User: What surface does this antibody Fv cover on its target, peptidase M56 from Paenibacillus?

Target: MSINNIPLSKNITEIDLTAYKKNPDFNDKHTKDADHRYFENFLIVYSSSGEIMKLQTLSESEFSSISGHKLQKLEDVKNKLGNHFVDQSYDSAQSLNAIVYYDKINRTKASFVYPHNNKQDQIVVWTILEKY

Starting antibody: VH: QVQLVQSGAEVKKPGSSVKVSCKASGGSLRYFAYSWVRQAPGQGLEWMGGINLLLGTENYAQKFQGRVTITADESTSTAYMELSSLRSEDTAVYYCARHGPPFTADWSMDIWGQGTMVTVSS VL: DIQMTQSPSTLSASVGDRVTITCRASQSISNKLAWYQQKPGKAPKLLIYKASSLQSGVPSRFSGSGSGTEFTLTISSLQPDDFATYYCQQTLELPFTFGGGTKVEIK

The two are predicted to dock like this:
């Protein structure tokens, strides 16, 4: 799984971040533990050793592909990834839930955030790939 | 550093409307959500409604449903709150406030405008 | 709607005192609670988010605790700058609701 063709398995040194347009609305954050970089349609968090810890889309219009498939609808995610997920509240104030797929071997998870008030076409608003 | 600058104080007659502006300087509105919170003299804080520009949604407290309209103009980085059918009970300071980015799911309000006094009197 | 009940409504204290303000939610809100400070004629200022996380730039004498339905804001040693009104707010769901406020006054 990847966002903008960036998988969690790569080191940041393997990624040409200059290929991506910086987001003018957020300041990058440099802490002792991690760098947080904000681009036009996604964010990336990586450790001081360059380990990619998190990838997340910033808007619903900027879904990444998963294995070359665009997964805009929650049904498409389930059809591609199967039914072994945890469905949980993500943000009650926004009426958002997430389905979460765990990879316990690699200690990664993929979260697909969706509005739970719209039962007809549940659209993924954010995709989150992260190490846990 | 983002600042929220609100329009000036207003004196209104009962039955009229008021539209308060809230200009974000130092950033765009697009990735954020904004709330309007009012405070009557000597009283506490009351959430009126908000706009989530990232998801394109608006929500209103039931008390104000039908009287309040919250809009935004991204080209001027300005949010608006319009309250209609004004009554003396609507005399208050009206604040706009910015939430953290919606993708963080943290709805505390970390940036506030200076407030706009709206006085409704005959 | 989730009701937030704040106590006390007024508290008299001296510089150096330990001050504790409580906030109760009518149903569980997990850790989805913010604390604000407001001085007369000024906008509220965020102190604490997620019940216990200190906002950047807020002095370490402020702390928050609790989860579920009961929450406290503590000022470990009250300073002259801390005489203000304090509000809690649940941040779990719409409509966002505030406690009635606690005015901290000079004894």
């Amino acid at each position: 799984m990847s966002i903008n063709n960036i998988p969690l398995s790569k080191n940041i040194t393997e990624i040409d971040l200059t290929a991506y347009k910086k987001n003018p609305d957020f300041n990058d954050k440099h802490t002792k533990d991690a760098d947080h970089r904000y681009f036009e349609n996604f964010l990336i968090v990586y450790s001081s050793s360059g380990e990619i810890m998190k990838l997340q889309t910033l808007s619903e219009s900027e879904f990444s592909s998963i294995s070359g498939h665009k997964l805009q609808k929650l049904e498409d995610v389930k059809n591609k990834l199967g039914n072994h997920f945890v469905d949980q509240s993500y943000d009650s104030a926004q009426s958002l839930n997430a389905i979460v797929y765990y990879d316990k071997i690699n200690r990664t998870k993929a979260s697909f955030v969706y509005p739970h008030n719209n039962k007809q076409d549940q659209i993924v608003v954010w995709t989150i790939l992260e190490k846990y | 550093q983002v600042q929220l600058v609100q329009s000036g104080a207003e004196v209104k007659k009962p039955g009229s409307s008021v539209k308060v502006s809230c200009k974000a300087s130092g950033g765009s509105l697009r990735y954020f959500a904004y709330s309007w919170v009012r405070q009557a003299p000597g009283q506490g804080l009351e959430w009126m409604g908000g706009i989530n520009l990232l998801l394109g949604t608006e929500n209103y407290a039931q008390k104000f449903q039908g009287r309040v309209t919250i809009t935004a103009d991204e080209s001027t980085s300005t949010a608006y709150m319009e309250l209609s059918s004004l009554r003396s009970e609507d005399t208050a300071v009206y604040y706009c406030a910015r939430h953290g980015p919606p993708f963080t799911a943290d709805w505390s309000m970390d940036i506030w405008g200076q407030g706009t006094m709206v006085t409704v009197s005959s | 709607d989730i009701q937030m009940t704040q106590s006390p409504s007024t508290l008299s204290a001296s510089v150096g005192d330990r001050v504790t303000i409580t906030c109760r939610a009518s149903q569980s809100i997990s850790n989805k609670l913010a604390w604000y400070q407001q001085k007369p004629g000024k906008a509220p200022k965020l102190l604490i988010y997620k019940a216990s996380s200190l906002q950047s730039g807020v002095p370490s004498r402020f702390s928050g605790s609790g989860s579920g339905t009961e929450f406290t804001l503590t000022i470990s040693s009250l300073q002259p700058d801390d005489f203000a009104t304090y509000y809690c707010q649940q941040t779990l769901e719409l409509p966002f609701t505030f406690g009635g406020g606690t005015k901290v006054e000079i004894k």

Model: It covers loop residues, including Asp25, Phe26 and Ser92 through Gln94, and strand residues, including Leu43, Tyr90 and Trp126. All structures and outcomes here are predictions, untested by experiment. Numbering is sequential along each chain. Antibody residues are marked heavy or light, and unmarked ones are the target's.

User: What does heavy A105G + light L92Y + light F96Y do?

Model: It is computed to be unfavorable. Light Tyr96 adds a hydrogen bond to Gln94, but heavy Pro102 loses its own. Light Tyr92 lacks the leucine's backbone bond with Ala93, and heavy Gly105 only grazes Asp91, where alanine packed.

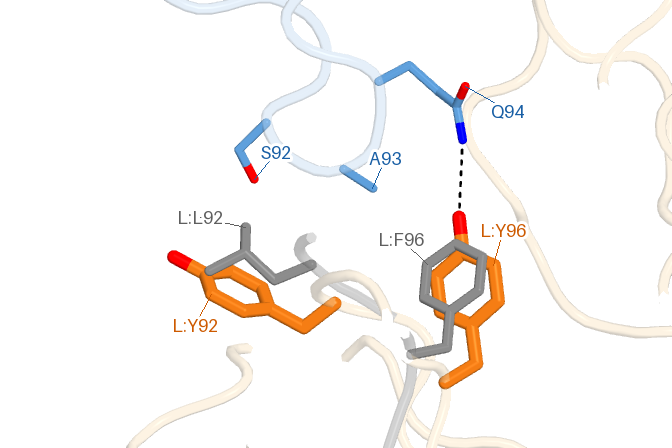
Light L92Y + F96Y beside Ser92, Ala93 and Gln94, with old side chains gray, new ones orange and target residues blue. Here and below, any dashes link polar atoms that lie close in one sampled model; only those that persist from model to model count as bonds in the text.

User: And heavy L54I + L55A + F103Y?

Model: This variant is predicted to be severely damaging. The original side chains all pack against Trp126, but only heavy Ile54 still does. Heavy Ala55 trades Gln94 and Val125 for Leu96, and heavy Tyr103 leaves Leu43 and Leu58 while meeting Tyr38. Poorer hydrophobic coverage is a likely cause.

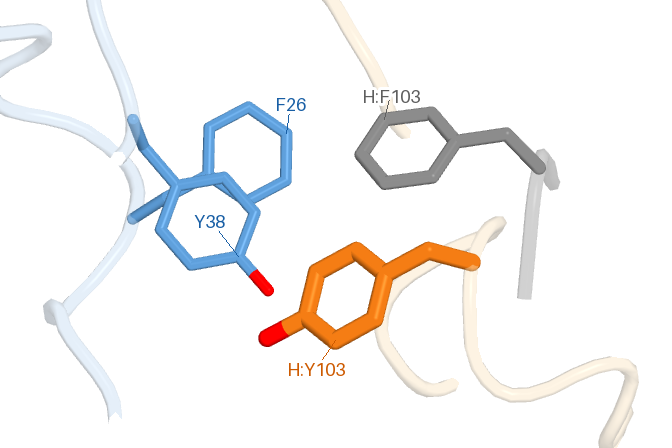
Heavy F103Y near Phe26 and Tyr38, with the old binder laid onto the new pose.

User: How about heavy N52F + heavy F103H + light L92K?

Model: The combination is computed to be favorable and becomes the baseline. Heavy Phe52 packs against Gln94, replacing a hydrogen bond. Heavy His103 gives up Leu58 and Trp126 but keeps Phe26 and Leu43, and its polar ring hydrogen-bonds to Tyr38. Light Lys92 retains the Ala93 backbone bond and adds bonds to Ser92. Any of these could explain the gain.

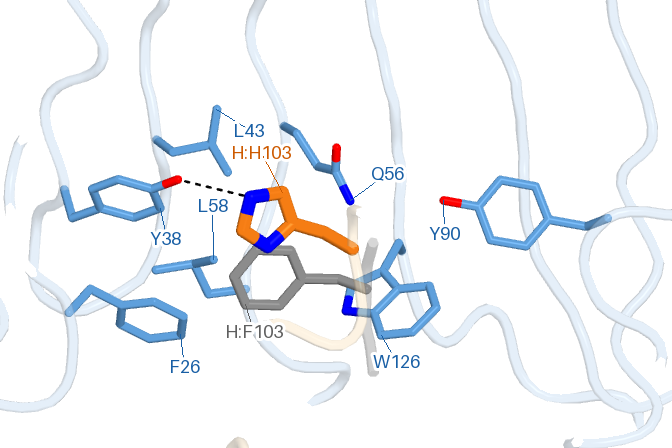
Heavy F103H among Phe26, Tyr38, Leu43 and Trp126.

User: What about heavy G26V + light T91Y + light E93M?

Model: These mutations are predicted to be tolerated, with no real gain, so the baseline stays. Each position only brushes the target before and after, heavy Val26 at Asp25 and the light pair around Ala93, which may explain the indifference.

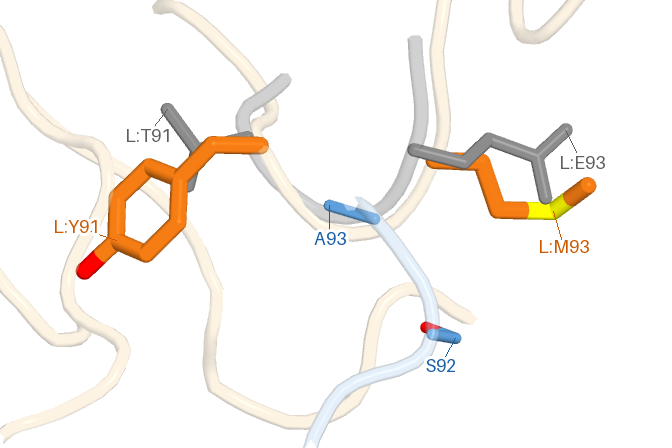
Light E93M + T91Y beside Ser92 and Ala93.

User: And heavy S28G + R30Y + R98H?

Model: That is computed to be highly unfavorable. Heavy Ser28 and heavy Arg98 both hydrogen-bond to Asp25 in the baseline, and their replacements do not. Heavy Tyr30 loses a faint touch on Ser59, while heavy Tyr31 slips off Asp25, Glu40 and Leu58. The hold on the Asp25 loop appears to loosen.

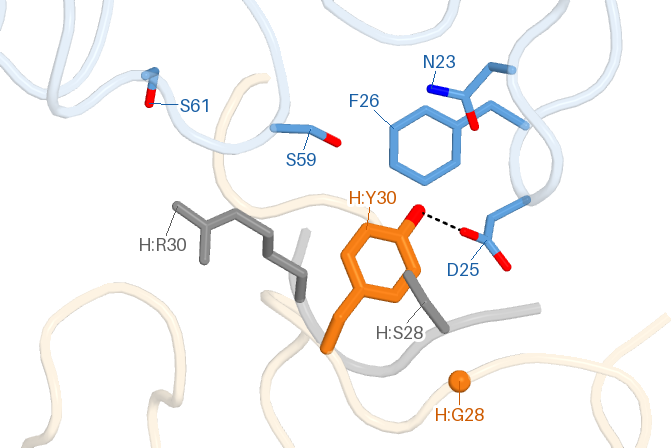
Heavy S28G + R30Y near Asp25, Phe26 and Ser59.

User: What happens with heavy G27A + S28L + Y31L?

Model: The variant is predicted to be very damaging. Heavy Ala27 remains marginal, while heavy Leu28, lacking a hydroxyl, bonds to Asp25 only through its backbone. Heavy Leu31 keeps just Ser59, whereas tyrosine also packed on Asp25, Phe26 and Leu58 and bonded to the Glu40 backbone.

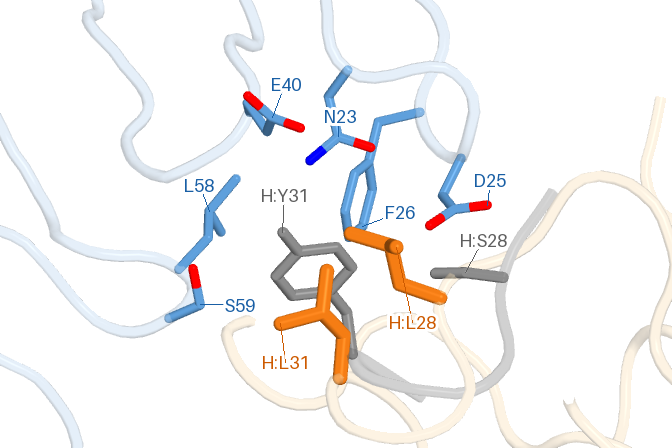
Heavy Y31L + S28L near Asp25, Phe26, Glu40 and Ser59.

User: And heavy G27S + heavy L55S + light L94M?

Model: Together they are computed to be unfavorable. Heavy Ser27 gains a hydrogen bond to Asp25, and light Met94 reaches Gln94. However, heavy Ser55 exchanges Gln94, Leu96 and Val125 for Pro115. A small polar residue probably suits this largely hydrophobic patch poorly.

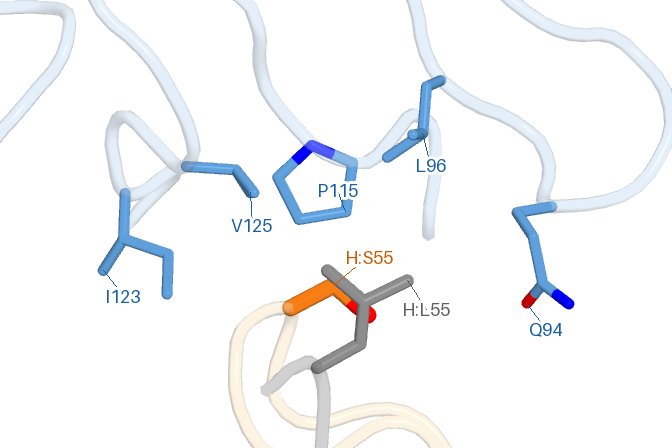
Heavy L55S near Gln94, Leu96, Pro115 and Val125.

User: How does heavy G27Y + heavy Y31I + heavy F32L + light L94W fare?

Model: It is predicted to be severely damaging. No reliable bound arrangement emerges, so the new contacts are unknown. It removes two aromatic rings that packed on Asp25 and Phe26 and adds bulk at two peripheral positions, and either could matter.

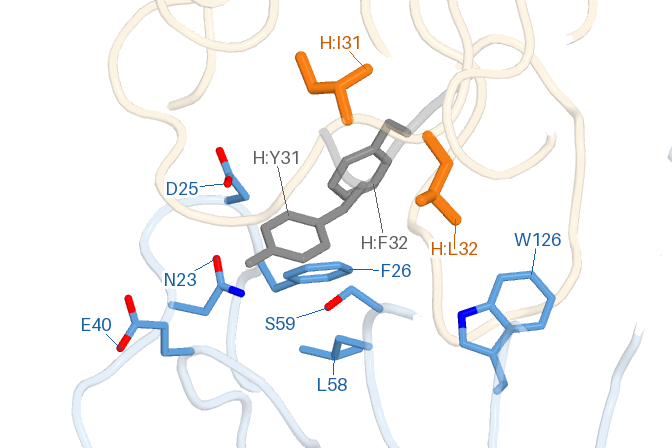
Heavy Y31I + F32L near Asp25 and Phe26, with the variant laid onto the earlier design's pose.

User: What of heavy H99Q + A105Q + D106N + D110E?

Model: This set is predicted to be advantageous and is carried forward as the baseline. Heavy Gln105 packs along Tyr90 and Asp91, where alanine only skimmed Asp91. Its longer reach is a plausible explanation, although the other mutations, which make no lasting target contact, might help shape their loop.

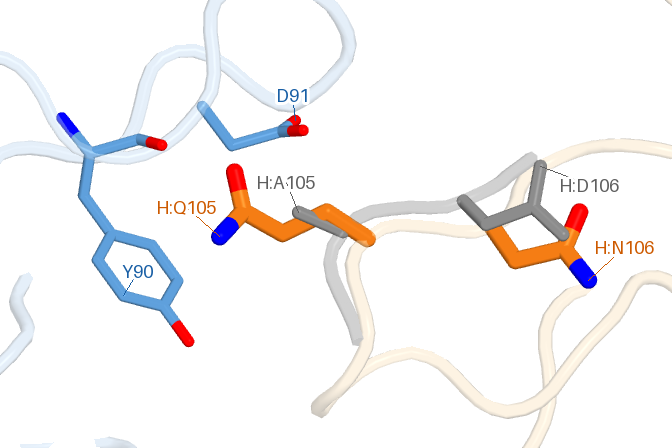
Heavy A105Q + D106N beside Tyr90 and Asp91.

User: And heavy S28R + heavy P102M + light F96H?

Model: The result is computed to be strongly unfavorable, even though heavy Arg28 replaces serine's hydrogen bonds with salt bridges to Asp25 and Glu40. Heavy Met102 still packs on Trp126, while light His96 largely withdraws from Ala93. The contacts hardly explain so large a drop, though losing proline's rigidity might contribute.

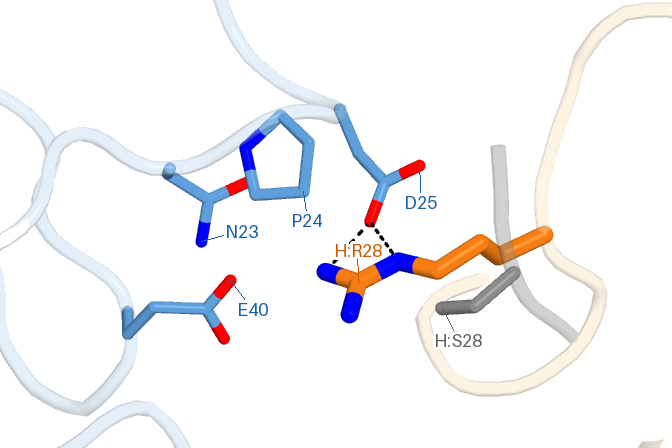
Heavy S28R near Pro24, Asp25 and Glu40.

User: What does heavy F32S + heavy F52W + heavy L54N + light F96I do?

Model: It is predicted to be badly damaging. Heavy Trp52 adds Trp126 to its Gln94 contact, but heavy Asn54 trades packing on Ser59 and Trp126 for a bond to the Leu58 backbone. Heavy Ser32 scarcely reaches Phe26, and light Ile96 leaves Ala93. The lost packing seems to outweigh the additions.

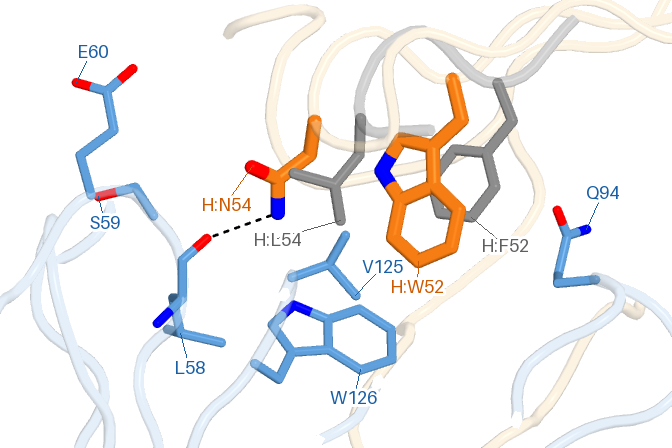
Heavy L54N + F52W near Leu58, Gln94 and Trp126.

User: How about heavy S28T + heavy Y31V + heavy L55I + light E93L?

Model: This variant is predicted to be tolerated, about level with the baseline, which stays. Heavy Thr28 has a hydroxyl and preserves both Asp25 bonds. Heavy Ile55 keeps leucine's contacts and adds Pro115, and light Leu93 packs on Ser92. Heavy Val31 retains only Phe26, so tyrosine is dispensable there, at least in this combination.

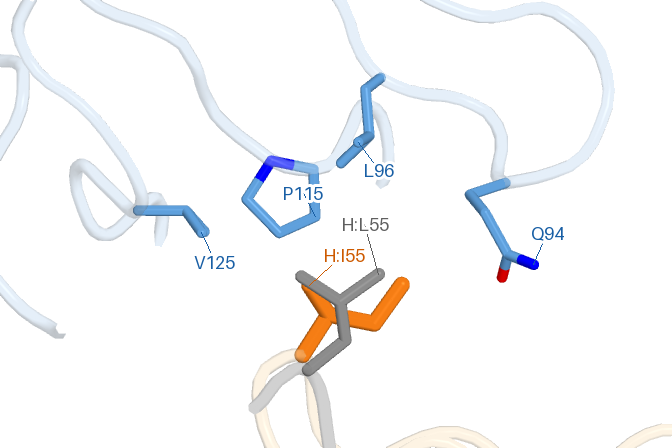
Heavy L55I among Gln94, Leu96, Pro115 and Val125.

User: And heavy S28N + heavy Y31N + heavy F32P + light F96N?

Model: These are computed to be very unfavorable. Heavy Asn28 keeps only the backbone bond to Asp25. Heavy Asn31 and heavy Pro32 no longer pack on Asp25 or Phe26, and light Asn96 loses Ala93. Removing three aromatic rings likely leaves too little nonpolar contact.

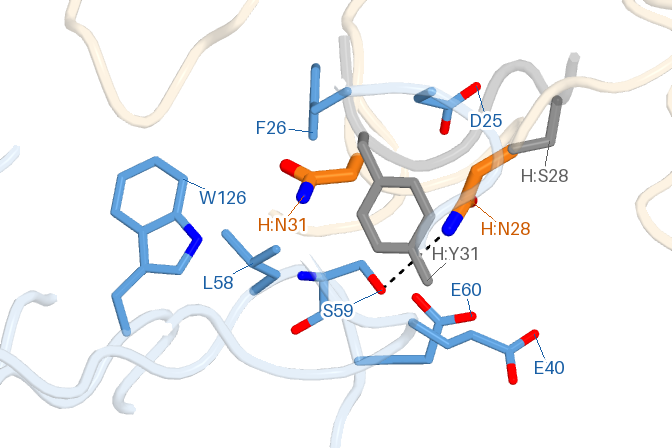
Heavy Y31N + S28N near Asp25, Phe26 and Leu58.

User: What about heavy G27H + heavy H103Y + light E93S + light F96Q?

Model: The change is predicted to be highly damaging. Heavy His27 bonds to Asp25, but heavy Ser28 loses a bond there and heavy Tyr31 leaves Asp25 and Phe26. Heavy Tyr103 gains Leu58 yet lacks histidine's hydrogen bond to Tyr38. Light Ser93 stays peripheral, and light Gln96 abandons Ala93.

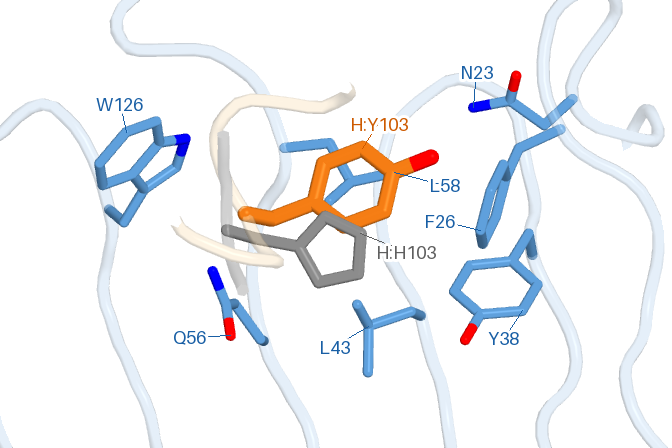
Heavy H103Y among Phe26, Tyr38, Leu43 and Leu58.

User: Which design comes out best?

Model: The baseline carrying heavy N52F + H99Q + F103H + A105Q + D106N + D110E and light L92K. It is computed to be far more favorable than the start, with a confidently modelled interface.

Final antibody: VH: QVQLVQSGAEVKKPGSSVKVSCKASGGSLRYFAYSWVRQAPGQGLEWMGGIFLLLGTENYAQKFQGRVTITADESTSTAYMELSSLRSEDTAVYYCARQGPPHTQNWSMEIWGQGTMVTVSS VL: DIQMTQSPSTLSASVGDRVTITCRASQSISNKLAWYQQKPGKAPKLLIYKASSLQSGVPSRFSGSGSGTEFTLTISSLQPDDFATYYCQQTKELPFTFGGGTKVEIK

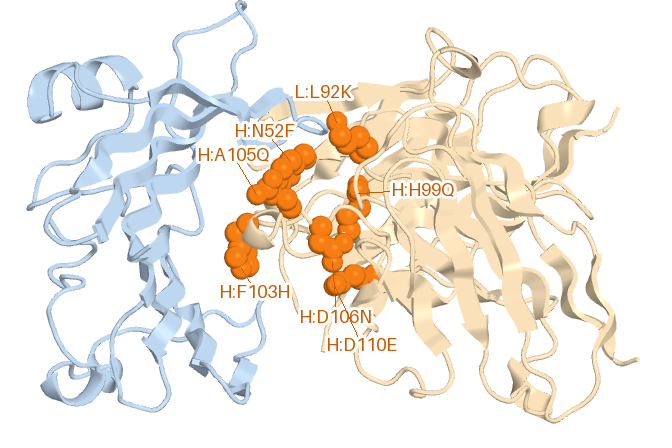
The final complex, with the target pale blue, the binder pale orange and side chains that differ from the start as orange spheres.

User: So what does this target want from a binder?

Model: Around Asp25 and Phe26, the predictions favor a small hydroxyl side chain at heavy 28, phenylalanine at heavy 32, and tyrosine or possibly valine at heavy 31. Near Val125 and Trp126, they favor leucine at heavy 54 and leucine or isoleucine at heavy 55. Heavy His103 suits the site between Phe26, Tyr38 and Leu43. The stretch from Tyr90 to Gln94 is served by heavy Phe52, heavy Gln105, the never-mutated heavy Trp107, light Lys92 and light Phe96.

They disfavor shrinking heavy 55, placing tyrosine at heavy 103, replacing heavy Phe32 or light Phe96, and trading packing for an extra polar bond. Because mutations always come in groups here, each single-position preference is an inference.